# Side-chain replacements in a minibinder for a Rokubacteria thioesterase

The starting design was a 90-residue minibinder set against a thioesterase from a Candidatus Rokubacteria bacterium. Nothing here was made or tested in a lab: all structures and binding effects are predictions.

Target sequence: MTEPSFPGLVPGLRGERKAMVTRSMATTHAGGSGVLMAAWMILEMELTAQDSTQRFLPEGYTTVGYEICVRHRRPTPVGESFVTRTELLEVDGRKLLFRVEAHNPRELIGEGTLRRTIVRQGRLG

Starting binder: DEDTATIRKLSDNVTEVILTFDGDTYKFSIFKEDDRLKIQFNSSDDDEDEEITVKFDDEDQIVYALSRVLGIFNGQIVGIVMLVIHRMFN

In silico complex, binder last:
Amino acid sequence: MTEPSFPGLVPGLRGERKAMVTRSMATTHAGGSGVLMAAWMILEMELTAQDSTQRFLPEGYTTVGYEICVRHRRPTPVGESFVTRTELLEVDGRKLLFRVEAHNPRELIGEGTLRRTIVRQGRLG
Amino acid sequence: DEDTATIRKLSDNVTEVILTFDGDTYKFSIFKEDDRLKIQFNSSDDDEDEEITVKFDDEDQIVYALSRVLGIFNGQIVGIVMLVIHRMFN
Repeated sequence: MTEPSFPGLVPGLRGERKAMVTRSMATTHAGGSGVLMAAWMILEMELTAQDSTQRFLPEGYTTVGYEICVRHRRPTPVGESFVTRTELLEVDGRKLLFRVEAHNPRELIGEGTLRRTIVRQGRLG
Repeated sequence: DEDTATIRKLSDNVTEVILTFDGDTYKFSIFKEDDRLKIQFNSSDDDEDEEITVKFDDEDQIVYALSRVLGIFNGQIVGIVMLVIHRMFN
């Protein structure tokens, strides 16, 4: 039997990433808004969740996202930092549920949940 | 009142996106077909089914087609679509 469990992959695991808003994070083809786009905040949230659990997976495994439910509340200008934080809330076999939040230096700028599943690497191929 | 995004992978080749911006709700289904995308829209009370087909890496065509179908340019919507494309092809 192939082992389905992942020791140490338990609710309460946390992730954190800090990023600076660049022009590319605030620019579309029709011009720049001057503030962080929700899509980039979401990307950082996904990367944070992935990083927070990767060390508990066997070689050749990773997680991939299959659901994103988030709110983007407040602007963050180019040149400012924001921090994304994740917490693993549930482990159901290979399915993982995370709480996610993002903050700029002043306040909460976004929050929500992500669902990710454990897969063998190479599924993109 | 607040901007929201729900992005849900329905299969390896189909992703559903539901966005709320400025009180309006936009629903997209994005279908992966080899090196192309088919995007189906339902964003208003208008009774039109709109669909575009573009190469996944032709960003200018994607932006042009989205702006035409939506009737307005919205950088947040474009950003979300590009995020989904990145996830489907990378």

The binder's first strand ran alongside a target strand, with binder Asp3, Ala5, Ile7 and Lys9 making backbone hydrogen bonds to target His72, Val70, Ile68 and Tyr66. Its second helix lay against the target helix carrying Ala38, Ala39, Ile42 and Glu46, while its first helix reached target loop residue His29. Each mutant was built on, and compared with, the best design so far, the incumbent.

## Thr6Ser and Gln76Asn

Thr6, on the binder's first strand, packed against target Cys69. Gln76, on its second helix, contacted target Met37 and hydrogen-bonded to the Ala38 backbone.

This mutant's predicted affinity fell sharply, and it was dropped. No reliable bound arrangement emerged. The shorter asparagine may have fallen short of the target backbone, but serine's lost methyl could also have mattered.

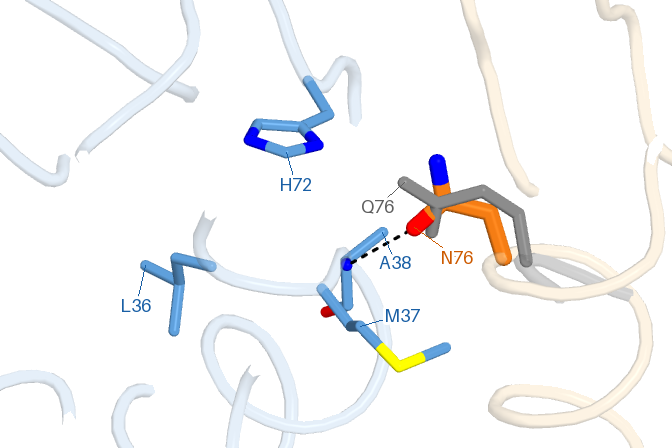
Gln76Asn near target Leu36, Met37, Ala38 and His72, with the old side chain gray, the new one orange and target residues blue. In every panel, a dashed line is a polar contact in that particular model; the text goes by what most predictions agree on, which may be fewer bonds.

## Gly79Ala

Gly79, in the binder's second helix, only grazed target Ala39.

Owing to Gly79Ala, the modelled complex weakened, so glycine stayed. The new methyl met target Met37, but binder Glu59 lost target His29 and binder Phe73 lost target Ala30. Binder Arg87 also came close to the like-charged target Arg116. Even a methyl may have been enough to shift this closely fitted helix.

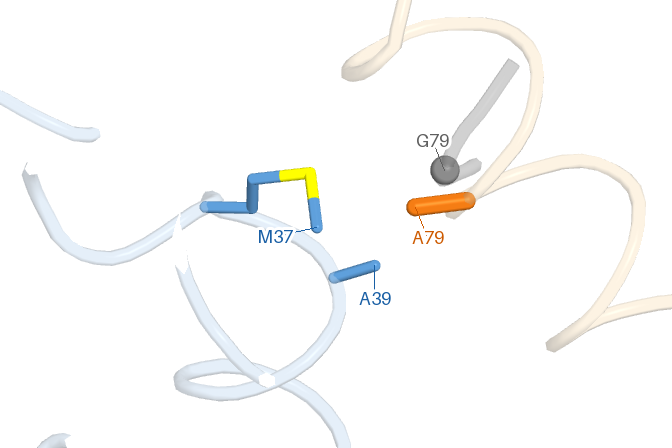
Gly79Ala with target Met37 and Ala39.

## Asp60Glu

Asp60, in the binder's first helix, lightly brushed target His29.

The predicted effect on binding was neutral, and the incumbent stood. Glutamate found no lasting partner, and binder Glu59 lost its hydrogen bond to His29, suggesting that this bond contributed little.

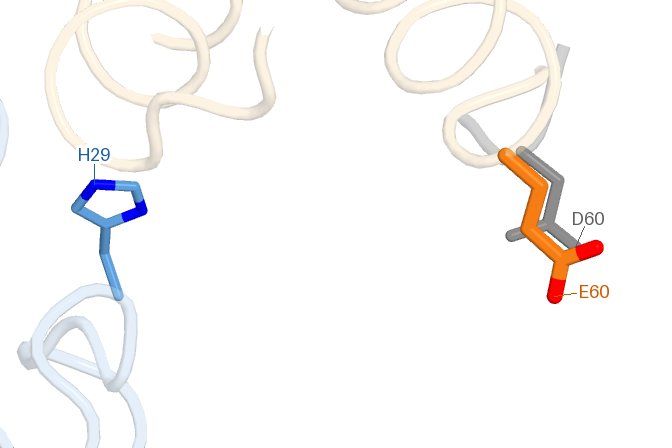
Asp60Glu beside target His29.

## Arg8Tyr and Arg87Asn

Binder Arg8 formed a salt bridge with target Glu67. Binder Arg87, on the second helix, formed one with target Glu46 and hydrogen-bonded to the Gly65 backbone.

Computed affinity dropped steeply, and the pair was discarded. The binder could not be placed with confidence. Removing both positive charges opposite acidic residues was a plausible cause, though the shapes of the new side chains might equally have been responsible.

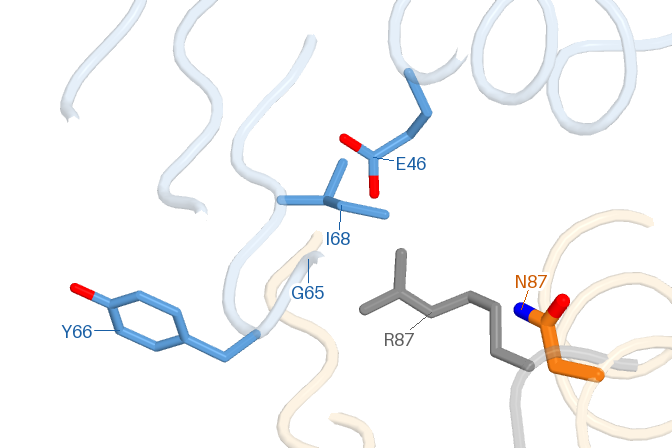
Arg87Asn with target Glu46, Gly65, Tyr66 and Ile68.

## Ala5Leu and Lys9Val

Both binder residues belonged to the strand pairing: Ala5 with target Val70, and Lys9 with target Tyr66, against which it also packed.

With these replacements, the predicted complex weakened greatly, and neither was kept. There was no trustworthy bound structure to inspect. Leucine may have crowded the interface, or valine may have been too short to lie along the tyrosine ring.

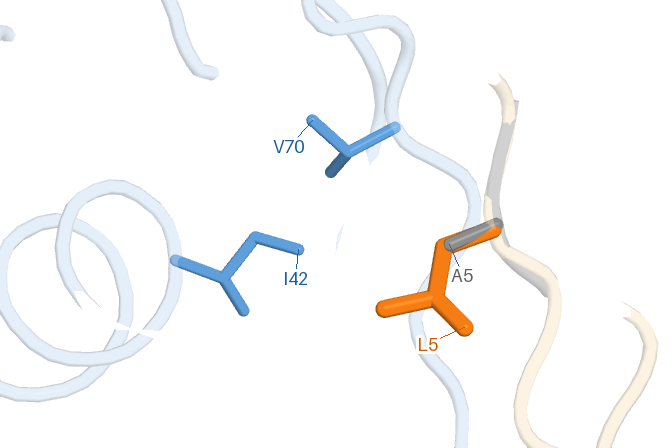
Ala5Leu near target Ile42 and Val70.

## Ala5Val

Binder Ala5, whose contact was its backbone bond to target Val70, was next replaced alone.

The predicted effect was favorable, and this mutant became the incumbent. Val5 preserved the backbone bond and added packing against target Ile42, while binder Arg8 settled against target Glu67. Valine's beta-branched side chain suits strands, and it probably filled space that alanine had left empty.

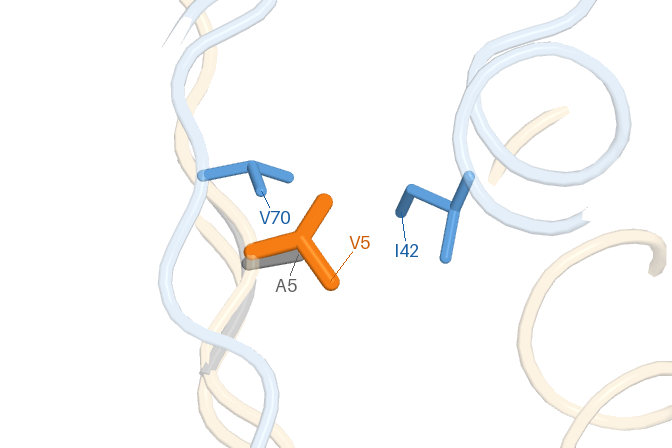
Ala5Val with target Ile42 and Val70.

## Asp60Gln

In the new incumbent, binder Asp60 packed against and hydrogen-bonded to target His29.

Predicted affinity was essentially maintained, so aspartate remained. Glutamine made no persistent contact, and binder Glu2 stopped packing against target Arg71. Together with Asp60Glu, this suggested that position 60 added little to the interface.

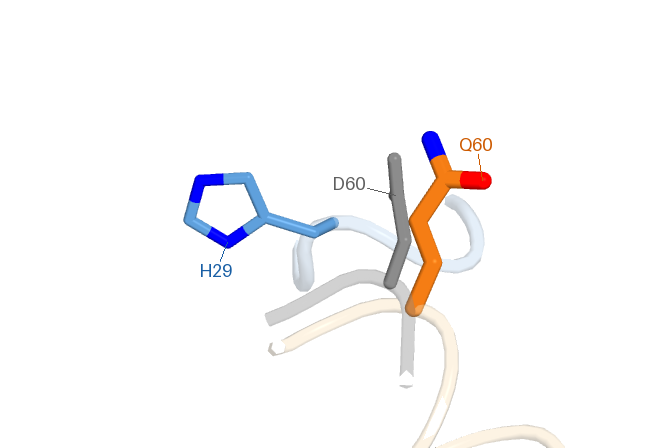
Asp60Gln beside target His29.

## Phe73Ser and Gly75Pro

Phe73, in a binder loop, rested against target Ala30. Gly75, at the start of the second helix, skimmed target Thr28 and Met37.

Owing to this pair, the modelled complex strengthened, and both replacements were carried forward. Pro75 packed against target Thr27 and His29, whereas Ser73 had no regular partner. Binder Glu59 lost its packing on His29, and Asp60 its hydrogen bond. Proline fits well at the start of a helix and may have supplied a rigid surface for the target loop, but its contribution was not separated from serine's.

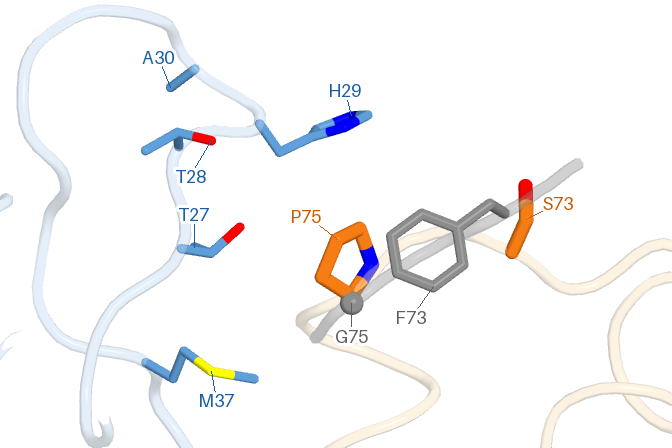
Gly75Pro and Phe73Ser with target Thr27, Thr28, His29, Ala30 and Met37.

## Glu2Phe and Asn74Leu

Glu2, near the binder's N-terminus, packed against and formed salt bridges with target Arg71 and Arg73. Binder loop residue Asn74 had only a glancing contact with target His29.

The predicted effect was strongly unfavorable, and the mutant was set aside. Phe2 lay against target Arg73 and Arg74 but could not pair with their charges. Leu74 found no stable contact, and binder Ile80 lost target Ala38. The missing salt bridges were the likeliest explanation, although leucine may also have disturbed its loop.

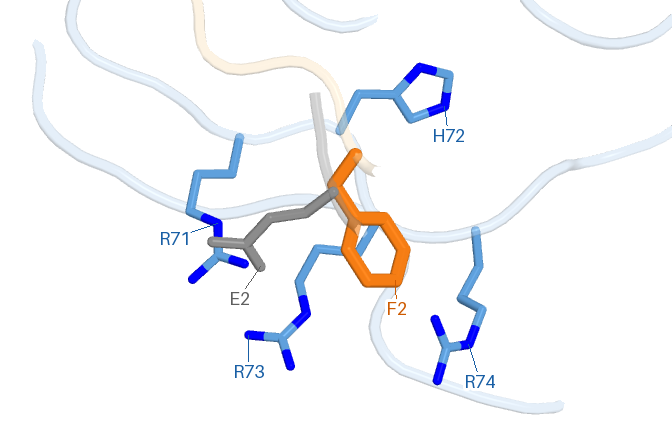
Glu2Phe with target Arg71, His72, Arg73 and Arg74.

## Asp1Glu and Arg87Leu

The binder's terminal Asp1 just reached target Arg73. Binder Arg87 bridged to target Glu46 but also sat near target Arg116.

Computed affinity stayed about level, leaving the incumbent in place. Glu1 made no lasting contact, Leu87 only brushed target Glu46 and Ile68, and binder Leu83 gained packing on target Leu43. The salt bridge at 87 thus appeared dispensable, perhaps because losing it also relieved repulsion from Arg116.

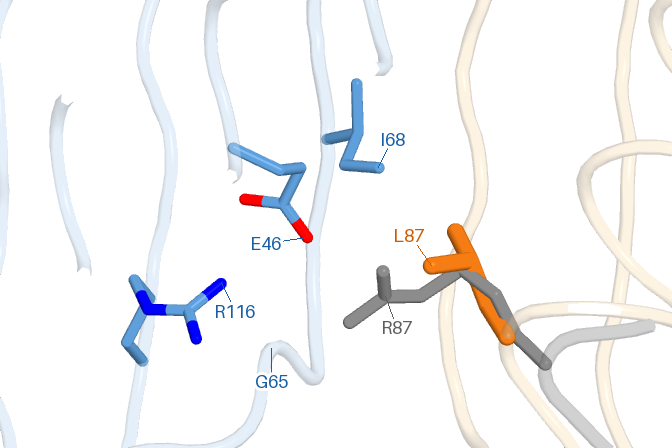
Arg87Leu with target Glu46, Gly65, Ile68 and Arg116.

## Leu83Ala and Arg87Val

Binder Leu83 packed against target Ala39 and Ile42. Arg87, a helical turn away, again lay between attraction to Glu46 and repulsion from Arg116.

With this pair, the predicted complex weakened severely, and it was rejected. No dependable binding mode remained. Since the previous mutant had tolerated losing Arg87, suspicion fell on the hydrophobic packing removed at 83, though valine's poor fit in helices could have contributed.

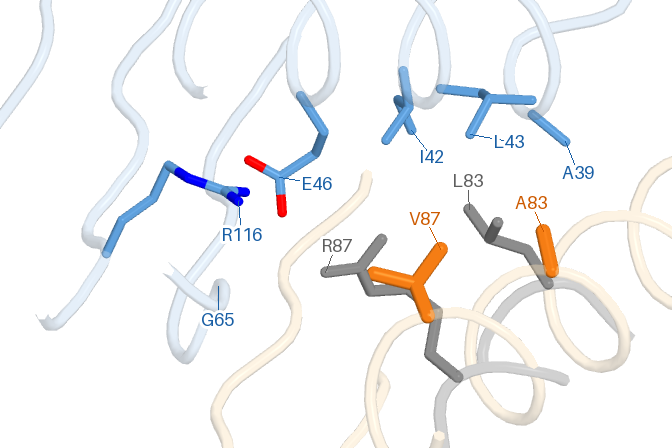
Leu83Ala and Arg87Val with target Ala39, Ile42, Leu43, Glu46 and Arg116.

## Thr15Trp and Arg87His

Thr15, on the binder's second strand, had no consistent target contact. Binder Arg87 still paired with target Glu46, close to Arg116.

The predicted effect on binding was favorable, making this the incumbent. Trp15 reached target Tyr66, and His87 hydrogen-bonded to Glu46 without the like-charge clash. The large indole probably extended the packed surface, while the mostly neutral histidine suited a spot between opposite charges. Either or both could have produced the gain.

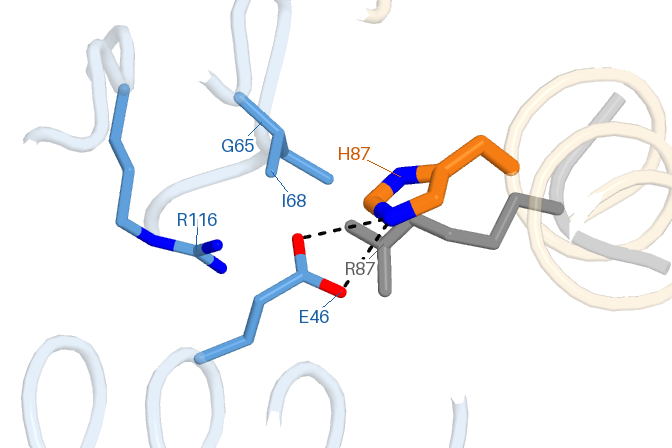
Arg87His with target Glu46, Gly65, Ile68 and Arg116.

## Asp57Phe

Asp57 sat in a binder loop with no regular target partner.

Predicted affinity decreased, so aspartate was retained. Phenylalanine did not engage the target either. Elsewhere, binder Phe21 gained packing on target Ala38 as binder Ile80 lost it. These contacts did not clearly explain the decline.

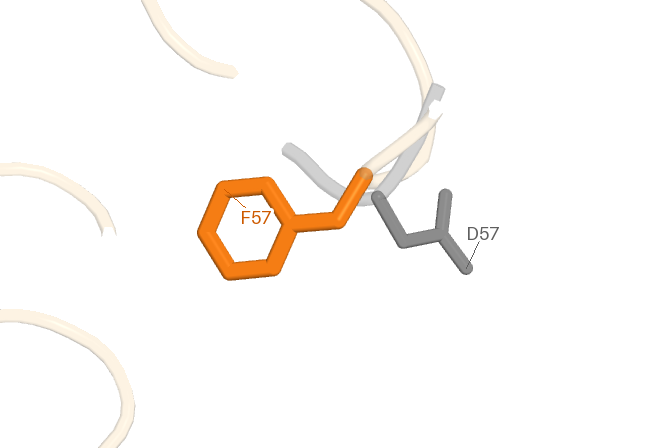
Asp57Phe, with no target residue close enough to be drawn.

## Arg8Thr and Trp15Gly

Binder Arg8 packed against target Glu67 and formed a salt bridge with it, while binder Trp15 rested on target Tyr66.

Owing to these replacements, the modelled complex weakened, and both were dropped. Thr8 only grazed Tyr66 and Glu67, and Gly15 lost contact, although binder His87 picked up target Leu43. The result fitted a useful role for tryptophan, but the loss of arginine, or glycine loosening the strand, could also have explained it.

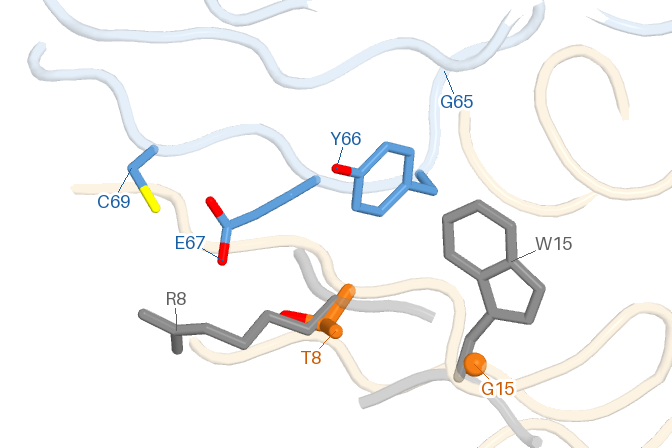
Arg8Thr and Trp15Gly with target Gly65, Tyr66, Glu67 and Cys69.

## Asp12Glu and Thr20Ile

Neither Asp12, in a binder loop, nor Thr20, on its second strand, held any steady contact with the target.

The predicted effect was neutral, and the incumbent stayed. The new side chains also remained out of contact, which probably explained the indifference.

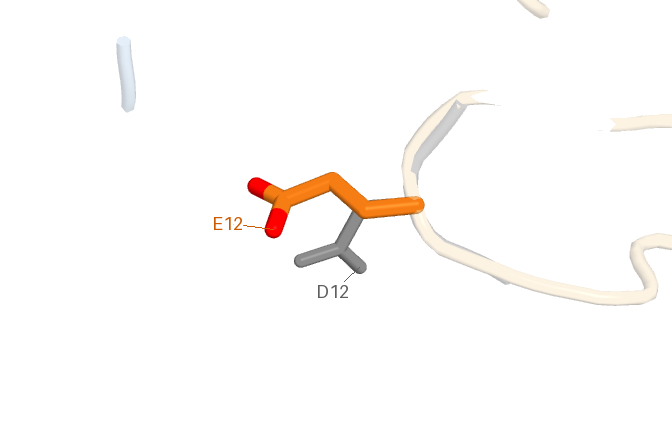
Asp12Glu, with no target residue near enough to be drawn.

## Thr6Lys and Asp12Glu

Binder Thr6 now only brushed target Ile68 and Cys69, and binder Asp12 still had no partner.

Computed affinity was roughly maintained, and the pair was not adopted. Lys6 packed against Cys69, Glu12 stayed clear, and binder Arg8 lost its salt bridge to target Glu67. The gain and loss may have cancelled, or both may have been minor.

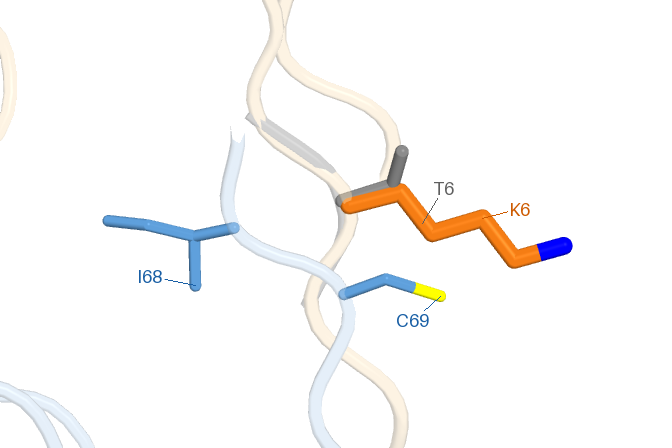
Thr6Lys with target Ile68 and Cys69.

## The resulting design

The best design carried Ala5Val, Thr15Trp, Phe73Ser, Gly75Pro and Arg87His. It was predicted to bind far better than the start, with a confidently modelled interface.

Final binder: DEDTVTIRKLSDNVWEVILTFDGDTYKFSIFKEDDRLKIQFNSSDDDEDEEITVKFDDEDQIVYALSRVLGISNPQIVGIVMLVIHHMFN

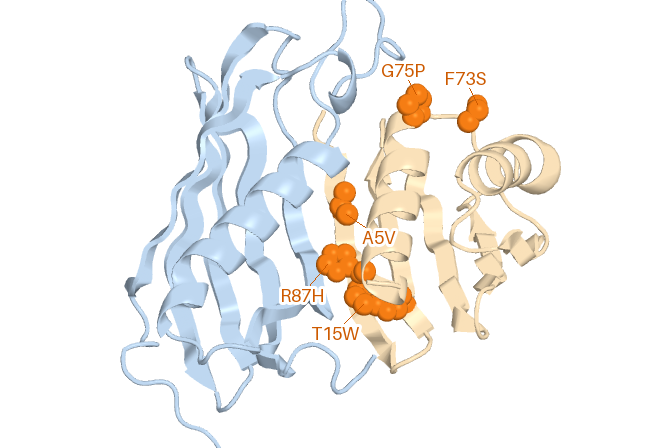
The whole final complex, with the target pale blue, the binder pale orange and side chains that differ from the start as orange spheres.

## What this target wants from a binder

The predictions favored a binder strand paired with target Tyr66 to His72 through positions 3, 5, 7 and 9. Along it, they favored an acid at 2 facing target Arg71 and Arg73, a compact hydrophobe at 5 against Ile42, and long side chains at 8 and 9 beside Glu67 and Tyr66. A large aromatic at 15 added cover for Tyr66.

On the binder's second helix, the favored set was proline at 75 against target Thr27 and His29, glutamine at 76 reaching the Ala38 backbone, glycine at 79, hydrophobes at 80 and 83 over Ala38, Ala39 and Ile42, and a mostly neutral hydrogen-bonding group at 87 for Glu46. Only the preferences at 5 and 79 were isolated by single replacements; the others were inferred from paired changes or persistent contacts.

The predictions argued against adding bulk at 79 or placing phenylalanine at 57 and, less directly, against shortening 76 or 83 or removing the acid at 2. The changes tried at 12, 20 and 60 offered no predicted benefit.